# Redesigning a nanobody against the omega subunit of RNA polymerase

The target is the omega subunit of DNA-directed RNA polymerase from *Nautilia profundicola*, possibly one domain of it.

Target sequence: MRIEQINARALEKVNYDRYLLSQAIAKRVNELINGAKPLIELPKPNMQLTEIATLEIAEGLVKVKEV

Starting nanobody, numbered sequentially along the chain: QVQLVESGGGLVQAGGSLRLSCAVSGRTLSVVFVGWFRQAPGKEREFVAGIRLLTGRTYVADSAKGRFTISRDNAKNSVYLQMDSLKPEDTALYYCAAMKNAPEDRLRRVDGYDYWGQGTQVTVSS

Predicted complex (target, then binder):
């Protein structure tokens, strides 16, 4: 699983708005820090929270709020 | 804006094998899960197998476990269903389908899929 492929699909989910993607990742990371469970079975051990959040967005599992 | 084209169907004797292909084109970056469904005459479309394109995790219906294997080639935007030990009851029209958003509880549901192919016929003779 390559991070570049995950990032490309996550960016597509936000219509290539990099600022919106950054905000969505930060929001989801905070939810995970506060005890939220991953929305998808993790493909690797020891994934960083930003990697988990980005994967969840790429899979279309996270609601992304438009400004 | 996503097109799916199935190929590889045909007539095969019981115990035989077929490999189905699903070519995905168009806005391929929007697709994250591909599933295979089948529909026998007079029956509803049922889930057979699916794969998450990013992680490679696979899901296989109980009726196909041990006999069917799903795989992906992301470079070719293609998904394959290897069907071994075929039985007459596997006779059906096989569709590939794709999801833009792939929550776990919708992977096996027809209404969870955004794009569908036209289908390829598999006929298994006794």
């Amino acid at each position: 699983m390559r991070i570049e492929q995950i990032n490309a699909r996550a960016l597509e989910k936000v219509n290539y708005d990099r600022y919106l993607l950054s905000q969505a990742i930060a929001k989801r990371v905070n939810e995970l820090i506060n005890g939220a469970k991953p929305l998808i079975e993790l493909p690797k051990p020891n994934m960083q929270l930003t990697e988990i959040a980005t994967l969840e967005i790429a899979e279309g599992l996270v609601k992304v709020k438009e400004v | 804006q996503v097109q799916l084209v199935e190929s590889g169907g045909g007539l095969v004797q019981a115990g035989g094998s077929l490999r189905l292909s699903c070519a995905v084109s168009g806005r391929t970056l929007s697709v994250v899960f591909v599933g295979w469904f089948r529909q026998a005459p007079g029956k509803e479309r049922e889930f057979v197998a699916g794969i998450r394109l990013l992680t490679g995790r696979t899901y296989v219906a109980d009726s196909a476990k041990g006999r069917f294997t799903i795989s992906r080639d992301n470079a070719k935007n293609s998904v394959y269903l290897q069907m071994d030990s075929l039985k007459p009851e596997d006779t059906a029209l096989y569709y590939c389908a794709a999801m833009k958003n792939a929550p776990e509880d919708r992977l096996r549901r027809v209404d969870g899929y955004d794009y569908w192919g036209q289908g390829t016929q598999v006929t298994v003779s006794s």

The structures here, and the verdicts on binding drawn from them, were computed rather than measured, so whether any of these designs binds is unknown.

## Thr28→Ser + Val32→Ile

Both mutations fell in CDR1 of the starting design, the first current lead. Thr28 made only marginal contact with the target's Arg9, while Val32 lay against the target's Glu59. The mutant came out far behind in the prediction, and the lead stayed unchanged. The model no longer placed the nanobody with confidence, so there were no new contacts to read. Isoleucine is slightly larger than valine and may have fitted poorly, but the pair cannot be separated.

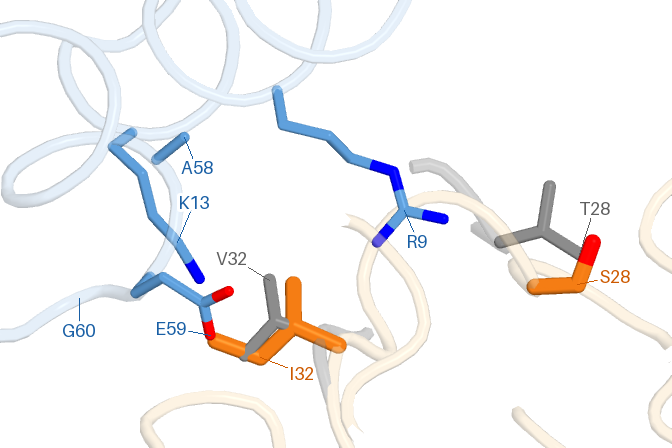
Close-up of Val32→Ile and Thr28→Ser with target residues Arg9, Lys13, Ala58, Glu59 and Gly60; the old side chains are gray, the new ones orange and the target blue. The close-ups each come from a single predicted structure, whose polar contacts are dashed; the text counts only contacts that most of the models share.

## Leu54→Ile

Leu54, in CDR2, reached a broad patch of the target: Gln5, Ile6, Arg9, Leu55, Ala58 and Glu59. Changed on its own, it gave a plain predicted gain, and Ile54 was carried forward in the new lead. Ile54 still packed against Arg9, Leu55, Ala58 and Glu59, but no longer against Gln5 or Ile6. A shorter contact list does not explain an improvement. The two side chains are equally greasy and equal in size, so the difference may lie in their shape, since isoleucine branches closer to the backbone.

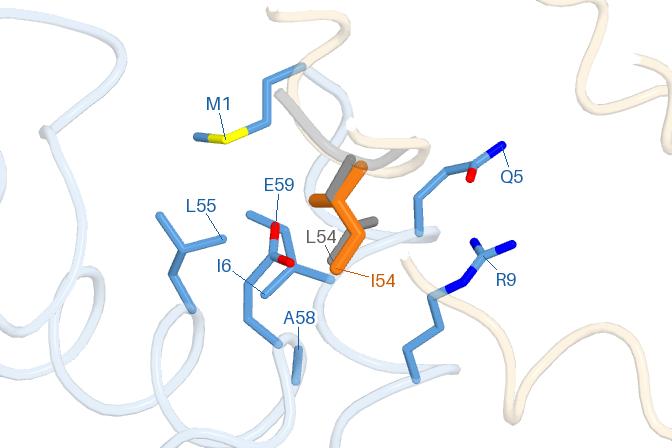
Close-up of Leu54→Ile with target residues Met1, Gln5, Ile6, Arg9, Leu55, Ala58 and Glu59.

## Leu29→Phe + Pro103→Leu

Leu29 in CDR1 packed against the target's Ala8, Arg9 and Glu12, and Pro103 in CDR3 sat on the target's Leu61. This mutant was computed to be strongly unfavorable, and neither mutation was kept. Phe29 held the same three neighbors and added a hydrogen bond from its backbone to Arg9, while Leu103 stayed on Leu61. Elsewhere, the binder's Arg27 lost its salt bridge with Glu12. The bulkier ring at 29 may have been hard to accommodate, though the contacts do not fully account for so large a drop.

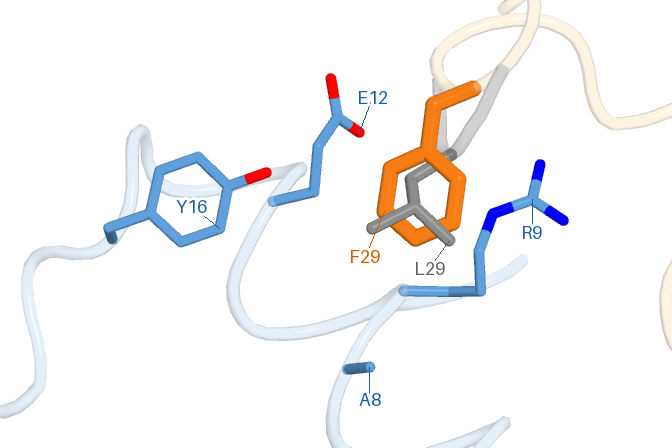
Close-up of Leu29→Phe with target residues Ala8, Arg9, Glu12 and Tyr16.

## Arg52→Tyr + Leu53→Ile

These neighbors sit in CDR2. Arg52 packed against the target's Ile40 and Glu59 and formed a salt bridge with Glu59; Leu53 only grazed Gln5 and Arg9. The predicted effect was strongly negative, and the lead kept both original residues. No dependable placement emerged from the model. Tyrosine carries no positive charge to pair with Glu59, which is a likely part of the loss, although Leu53→Ile cannot be cleared of blame.

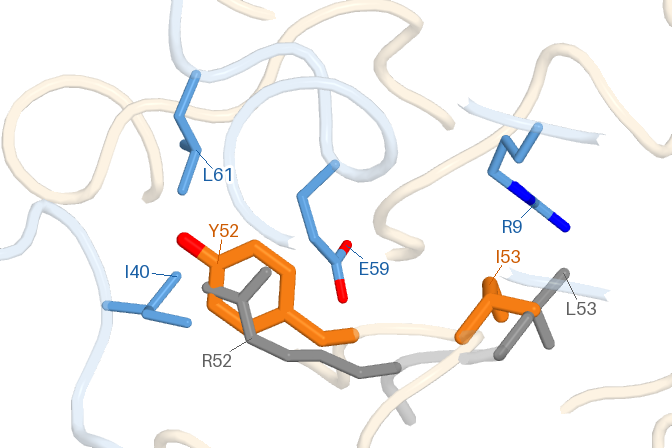
Close-up of Arg52→Tyr and Leu53→Ile with target residues Arg9, Ile40, Glu59 and Leu61.

## Leu29→Ile + Pro103→Phe

Here the same two positions, 29 and 103, received different side chains. In the current lead, Leu29 still packed on Ala8, Arg9 and Glu12, and Pro103 on Leu61. The modelled interface improved plainly, so Ile29 and Phe103 both joined the lead. Ile29 kept its three neighbors and gained a backbone hydrogen bond to Arg9. Phe103 remained on Leu61, and the side chain of the binder's Asn101 now hydrogen-bonded to the backbone of Gly60. A large aromatic residue offers more greasy surface to Leu61 than proline does, which may have helped, but the gain belongs to the pair.

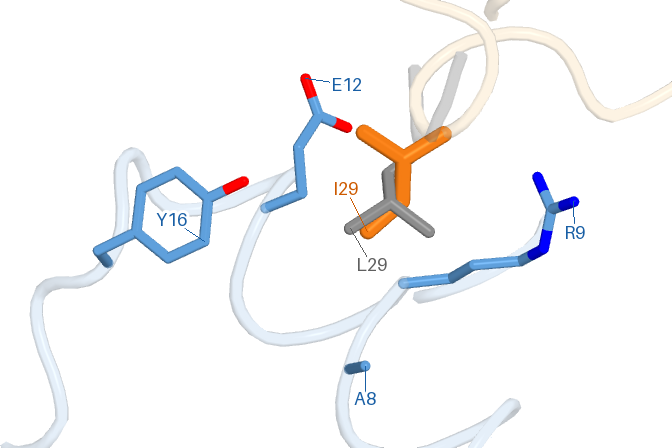
Close-up of Leu29→Ile with target residues Ala8, Arg9, Glu12 and Tyr16.

## Ile29→Asp + Arg57→Trp

Ile29 was now the residue packed on Ala8, Arg9 and Glu12, with its backbone bonded to Arg9. Arg57, in CDR2, packed against the target's Glu41 and formed a salt bridge with it. The mutant fell far behind the current lead, which was left as it was. The model gave no trustworthy arrangement of the two proteins. Both mutations disturb the charge balance: aspartate would bring a negative charge near Glu12, and tryptophan removes the positive one facing Glu41. Either could plausibly have contributed.

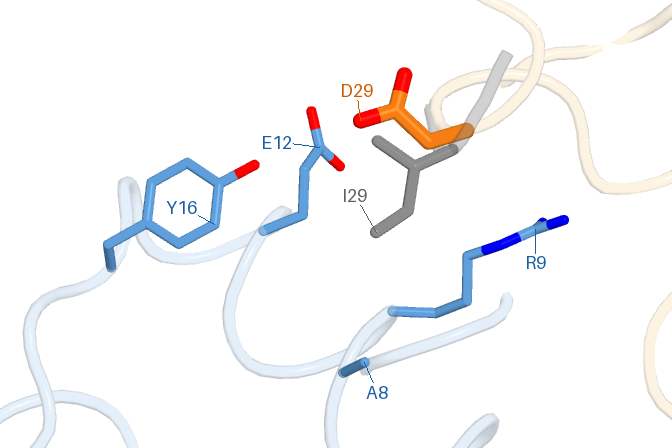
Close-up of Ile29→Asp with target residues Ala8, Arg9, Glu12 and Tyr16.

## Leu53→Val + Ala102→Gly

Leu53 in CDR2 made slight contact with the target's Met1. Ala102 in CDR3 was joined to Glu59 by hydrogen bonding between the two backbones. The pair came out ahead in the prediction by a plain margin, and Val53 and Gly102 entered the lead. Val53 touched Met1 and Arg9, both lightly, and Gly102 preserved the backbone pairing with Glu59. Arg52 stopped packing against Glu59 but kept its salt bridge. Nothing in these contacts clearly explains the gain, nor shows which mutation produced it.

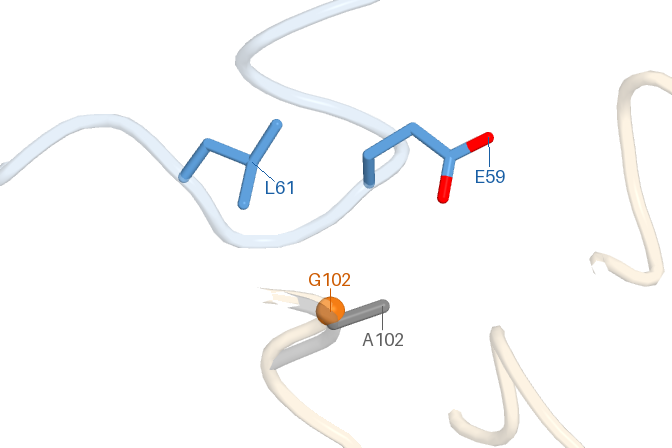
Close-up of Ala102→Gly with target residues Glu59 and Leu61.

## Lys100→Gly + Phe103→Ser

Both residues belong to CDR3. The backbone of Lys100 hydrogen-bonded to the target's Lys13, and Phe103 packed on Leu61. This mutant brought a large predicted loss and was set aside. Gly100 lost the hydrogen bond and made only faint contact with Lys13, Glu59 and Gly60, while Ser103 merely skimmed Leu61. A small polar serine offers little to a greasy leucine, which probably accounts for some of the decline.

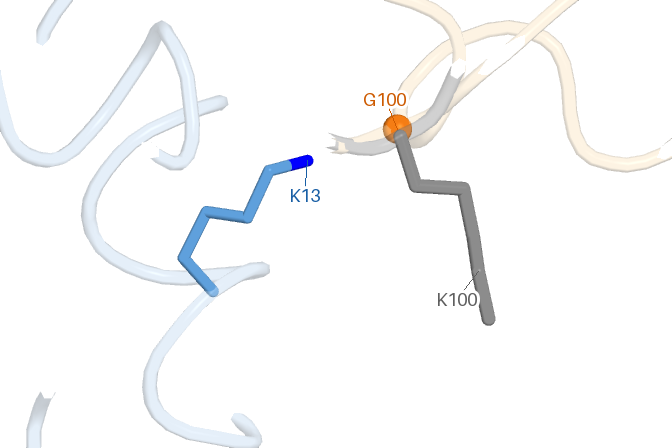
Close-up of Lys100→Gly with target residue Lys13.

## Val32→Leu + Ile54→Leu

Val32 still lay against Glu59. Ile54 now packed on Met1, Ile6, Arg9, Leu55, Ala58 and Glu59, and this mutation returned it to the starting leucine. The modelled interface deteriorated badly, so Val32 and Ile54 stayed. The nanobody could not be positioned reliably, leaving no contacts to compare. Leucine is larger than valine, so position 32 may have little room to spare, but the contribution of each mutation is unknown.

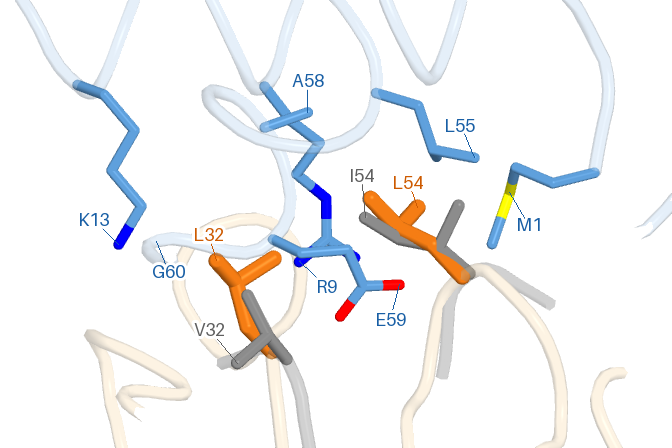
Close-up of Ile54→Leu and Val32→Leu with target residues Met1, Arg9, Lys13, Leu55, Ala58, Glu59 and Gly60.

## Ser30→Tyr + Arg57→Lys

Ser30 in CDR1 used its backbone to hydrogen-bond to the target's Lys13, and Arg57 held Glu41 through packing and a salt bridge. The mutant was computed to be far less favorable than the lead, which did not change. Lys57 reproduced both of arginine's contacts with Glu41. Tyr30 instead packed on Glu12, the bond to Lys13 disappeared, and so did the salt bridge between the binder's Arg27 and Glu12. The likelier source of trouble was therefore the bulky tyrosine.

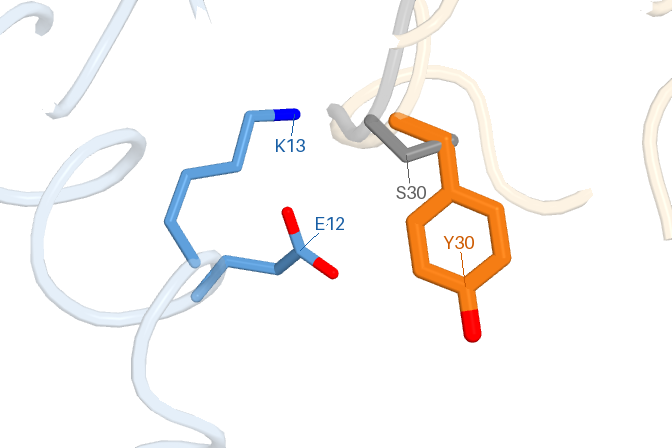
Close-up of Ser30→Tyr with target residues Glu12 and Lys13.

## Arg27→Asp + Arg57→His

Two arginines facing acidic target residues were replaced. Arg27, in CDR1, packed on and formed a salt bridge with Glu12; Arg57 did the same with Glu41. The predicted effect was close to neutral, and the lead was retained. Asp27 sat near Glu12 with the same negative charge, normally an unfavorable pairing, while His57 hydrogen-bonded to Glu41. The contacts alone would have suggested a loss, so they do not explain this result.

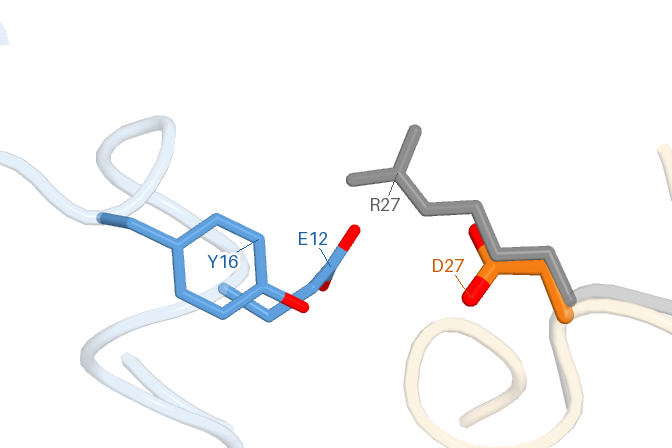
Close-up of Arg27→Asp with target residues Glu12 and Tyr16.

## Ser30→Asp + Arg52→Val

Ser30 again supplied its backbone hydrogen bond to Lys13, and Arg52 its salt bridge to Glu59. The outcome was a large predicted loss, with neither mutation adopted. The model offered no reliable binding arrangement. Valine cannot form a salt bridge with Glu59, so losing arginine's charge probably mattered, as it may have with tyrosine at this position. The part played by Asp30 remains unclear.

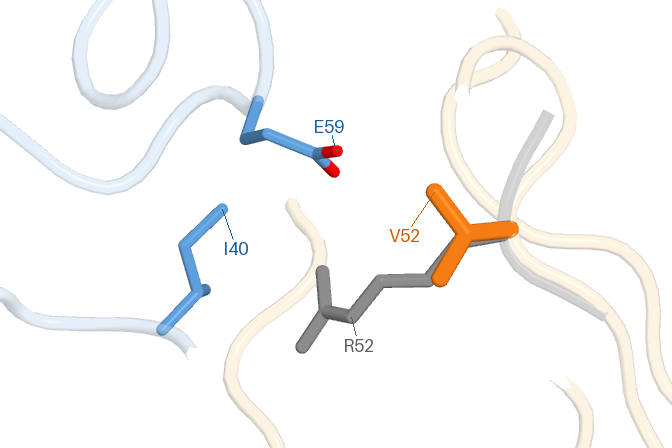
Close-up of Arg52→Val, with the variant laid onto the earlier design's pose, and target residues Ile40 and Glu59.

## Ile54→Thr + Phe103→Tyr

Ile54 covered Met1, Ile6, Arg9, Leu55, Ala58 and Glu59, and Phe103 rested on Leu61. The mutant finished far behind in the prediction, and the lead held. Thr54 packed only on Arg9 and Glu59, adding a hydrogen bond to Glu59. Tyr103 stayed on Leu61, but Asn101 lost its bond to the backbone of Gly60. Threonine is smaller and more polar than isoleucine, which suits its loss of the greasy neighbors.

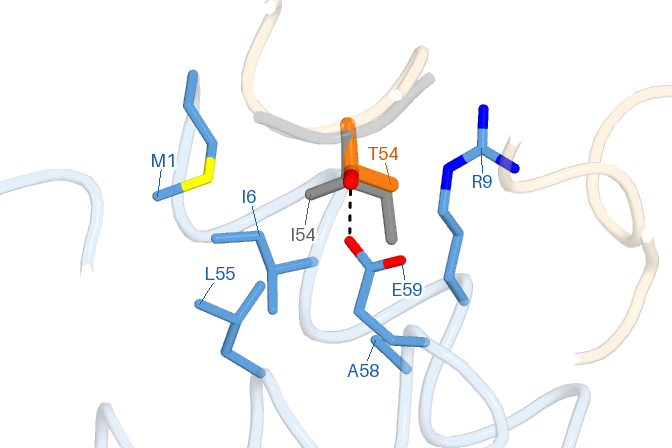
Close-up of Ile54→Thr with target residues Met1, Ile6, Arg9, Leu55, Ala58 and Glu59.

## Thr55→Val + Asn101→Leu

Thr55 in CDR2 packed on the target's Pro43 and Leu55. Asn101 in CDR3 used its side chain to hydrogen-bond to the backbone of Gly60. Together the mutations were computed to be highly unfavorable, and both were dropped. The predicted complex was too uncertain to yield contacts. Leucine's side chain cannot hydrogen-bond, so the link to Gly60 would be lost, a plausible but unisolated cause.

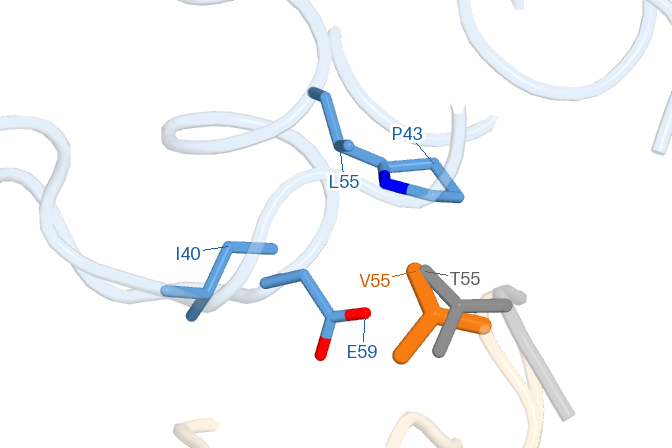
Close-up of Thr55→Val with target residues Ile40, Pro43, Leu55 and Glu59.

## Ile54→Leu + Asn101→Asp

Ile54 had its broad patch of six target residues, and Asn101 its side-chain bond to the backbone of Gly60. The modelled interface again worsened greatly, leaving the lead intact. Leu54 packed only on Gln5 and Arg9. Asp101 packed on Gly60 without the hydrogen bond, and Arg52 picked up packing on Ile40. The shrunken contact at 54 is consistent with the loss, though Asp101 may have contributed.

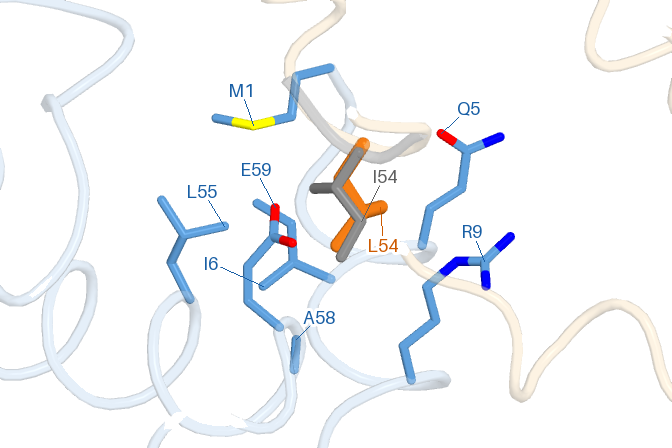
Close-up of Ile54→Leu with target residues Met1, Gln5, Ile6, Arg9, Leu55, Ala58 and Glu59.

## Ser30→Tyr + Phe103→Leu

Ser30 held Lys13 through its backbone, and Phe103 packed on Leu61. This combination produced a large predicted loss, so Ser30 and Phe103 remained. No confident placement was available to show new contacts. Tyrosine's bulk at 30 may again have been a problem, and leucine gives up the aromatic ring at 103; the two effects cannot be divided.

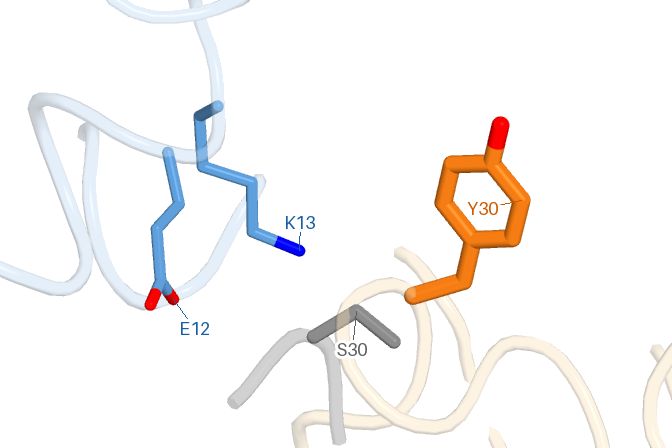
Close-up of Ser30→Tyr with target residues Glu12 and Lys13.

## The best design overall

The best design was the lead established by Leu53→Val + Ala102→Gly. It carried Ile29, Val53, Ile54, Gly102 and Phe103, and came out far ahead of the starting nanobody in the prediction.

Final sequence: QVQLVESGGGLVQAGGSLRLSCAVSGRTISVVFVGWFRQAPGKEREFVAGIRVITGRTYVADSAKGRFTISRDNAKNSVYLQMDSLKPEDTALYYCAAMKNGFEDRLRRVDGYDYWGQGTQVTVSS

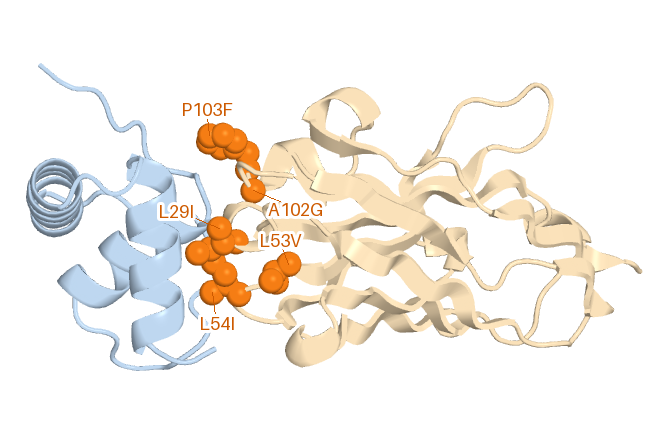
The whole final complex, with the target pale blue, the binder pale orange and the side chains that differ from the start shown as orange spheres.

## What this target wants from a binder

The predictions favor a greasy center with charged contacts around it. Position 54 needs a compact hydrophobic residue to cover Ile6, Leu55 and Ala58 on the target. Isoleucine there has the firmest support, because it beat leucine when changed alone; threonine fared badly, but in a pair. Position 29 also appears to suit isoleucine, with phenylalanine and aspartate both appearing in losing pairs. At 103, phenylalanine against Leu61 belongs to the best design, while serine, tyrosine and leucine all came with losses.

The target's Glu12, Glu41 and Glu59 invite positive charge, but not equally. Arginine at 52, facing Glu59, looks worth keeping, since both uncharged replacements accompanied large losses. At 57, lysine preserved the contacts with Glu41, and histidine came in a pair that matched the lead. That same pair placed aspartate at 27, so the salt bridge to Glu12 may be less essential than it looks.

The remaining advice is more tentative, because it rests on paired mutations. Small residues seem best at 30 and 32: serine, whose backbone reaches Lys13, and valine beside Glu59. Lysine at 100, asparagine at 101 and threonine at 55 are sensible to retain, while valine at 53 and glycine at 102 are favored only as a pair. Above all, the predictions advise against bulk at 30, polar substitutes at 54 and loss of positive charge at 52.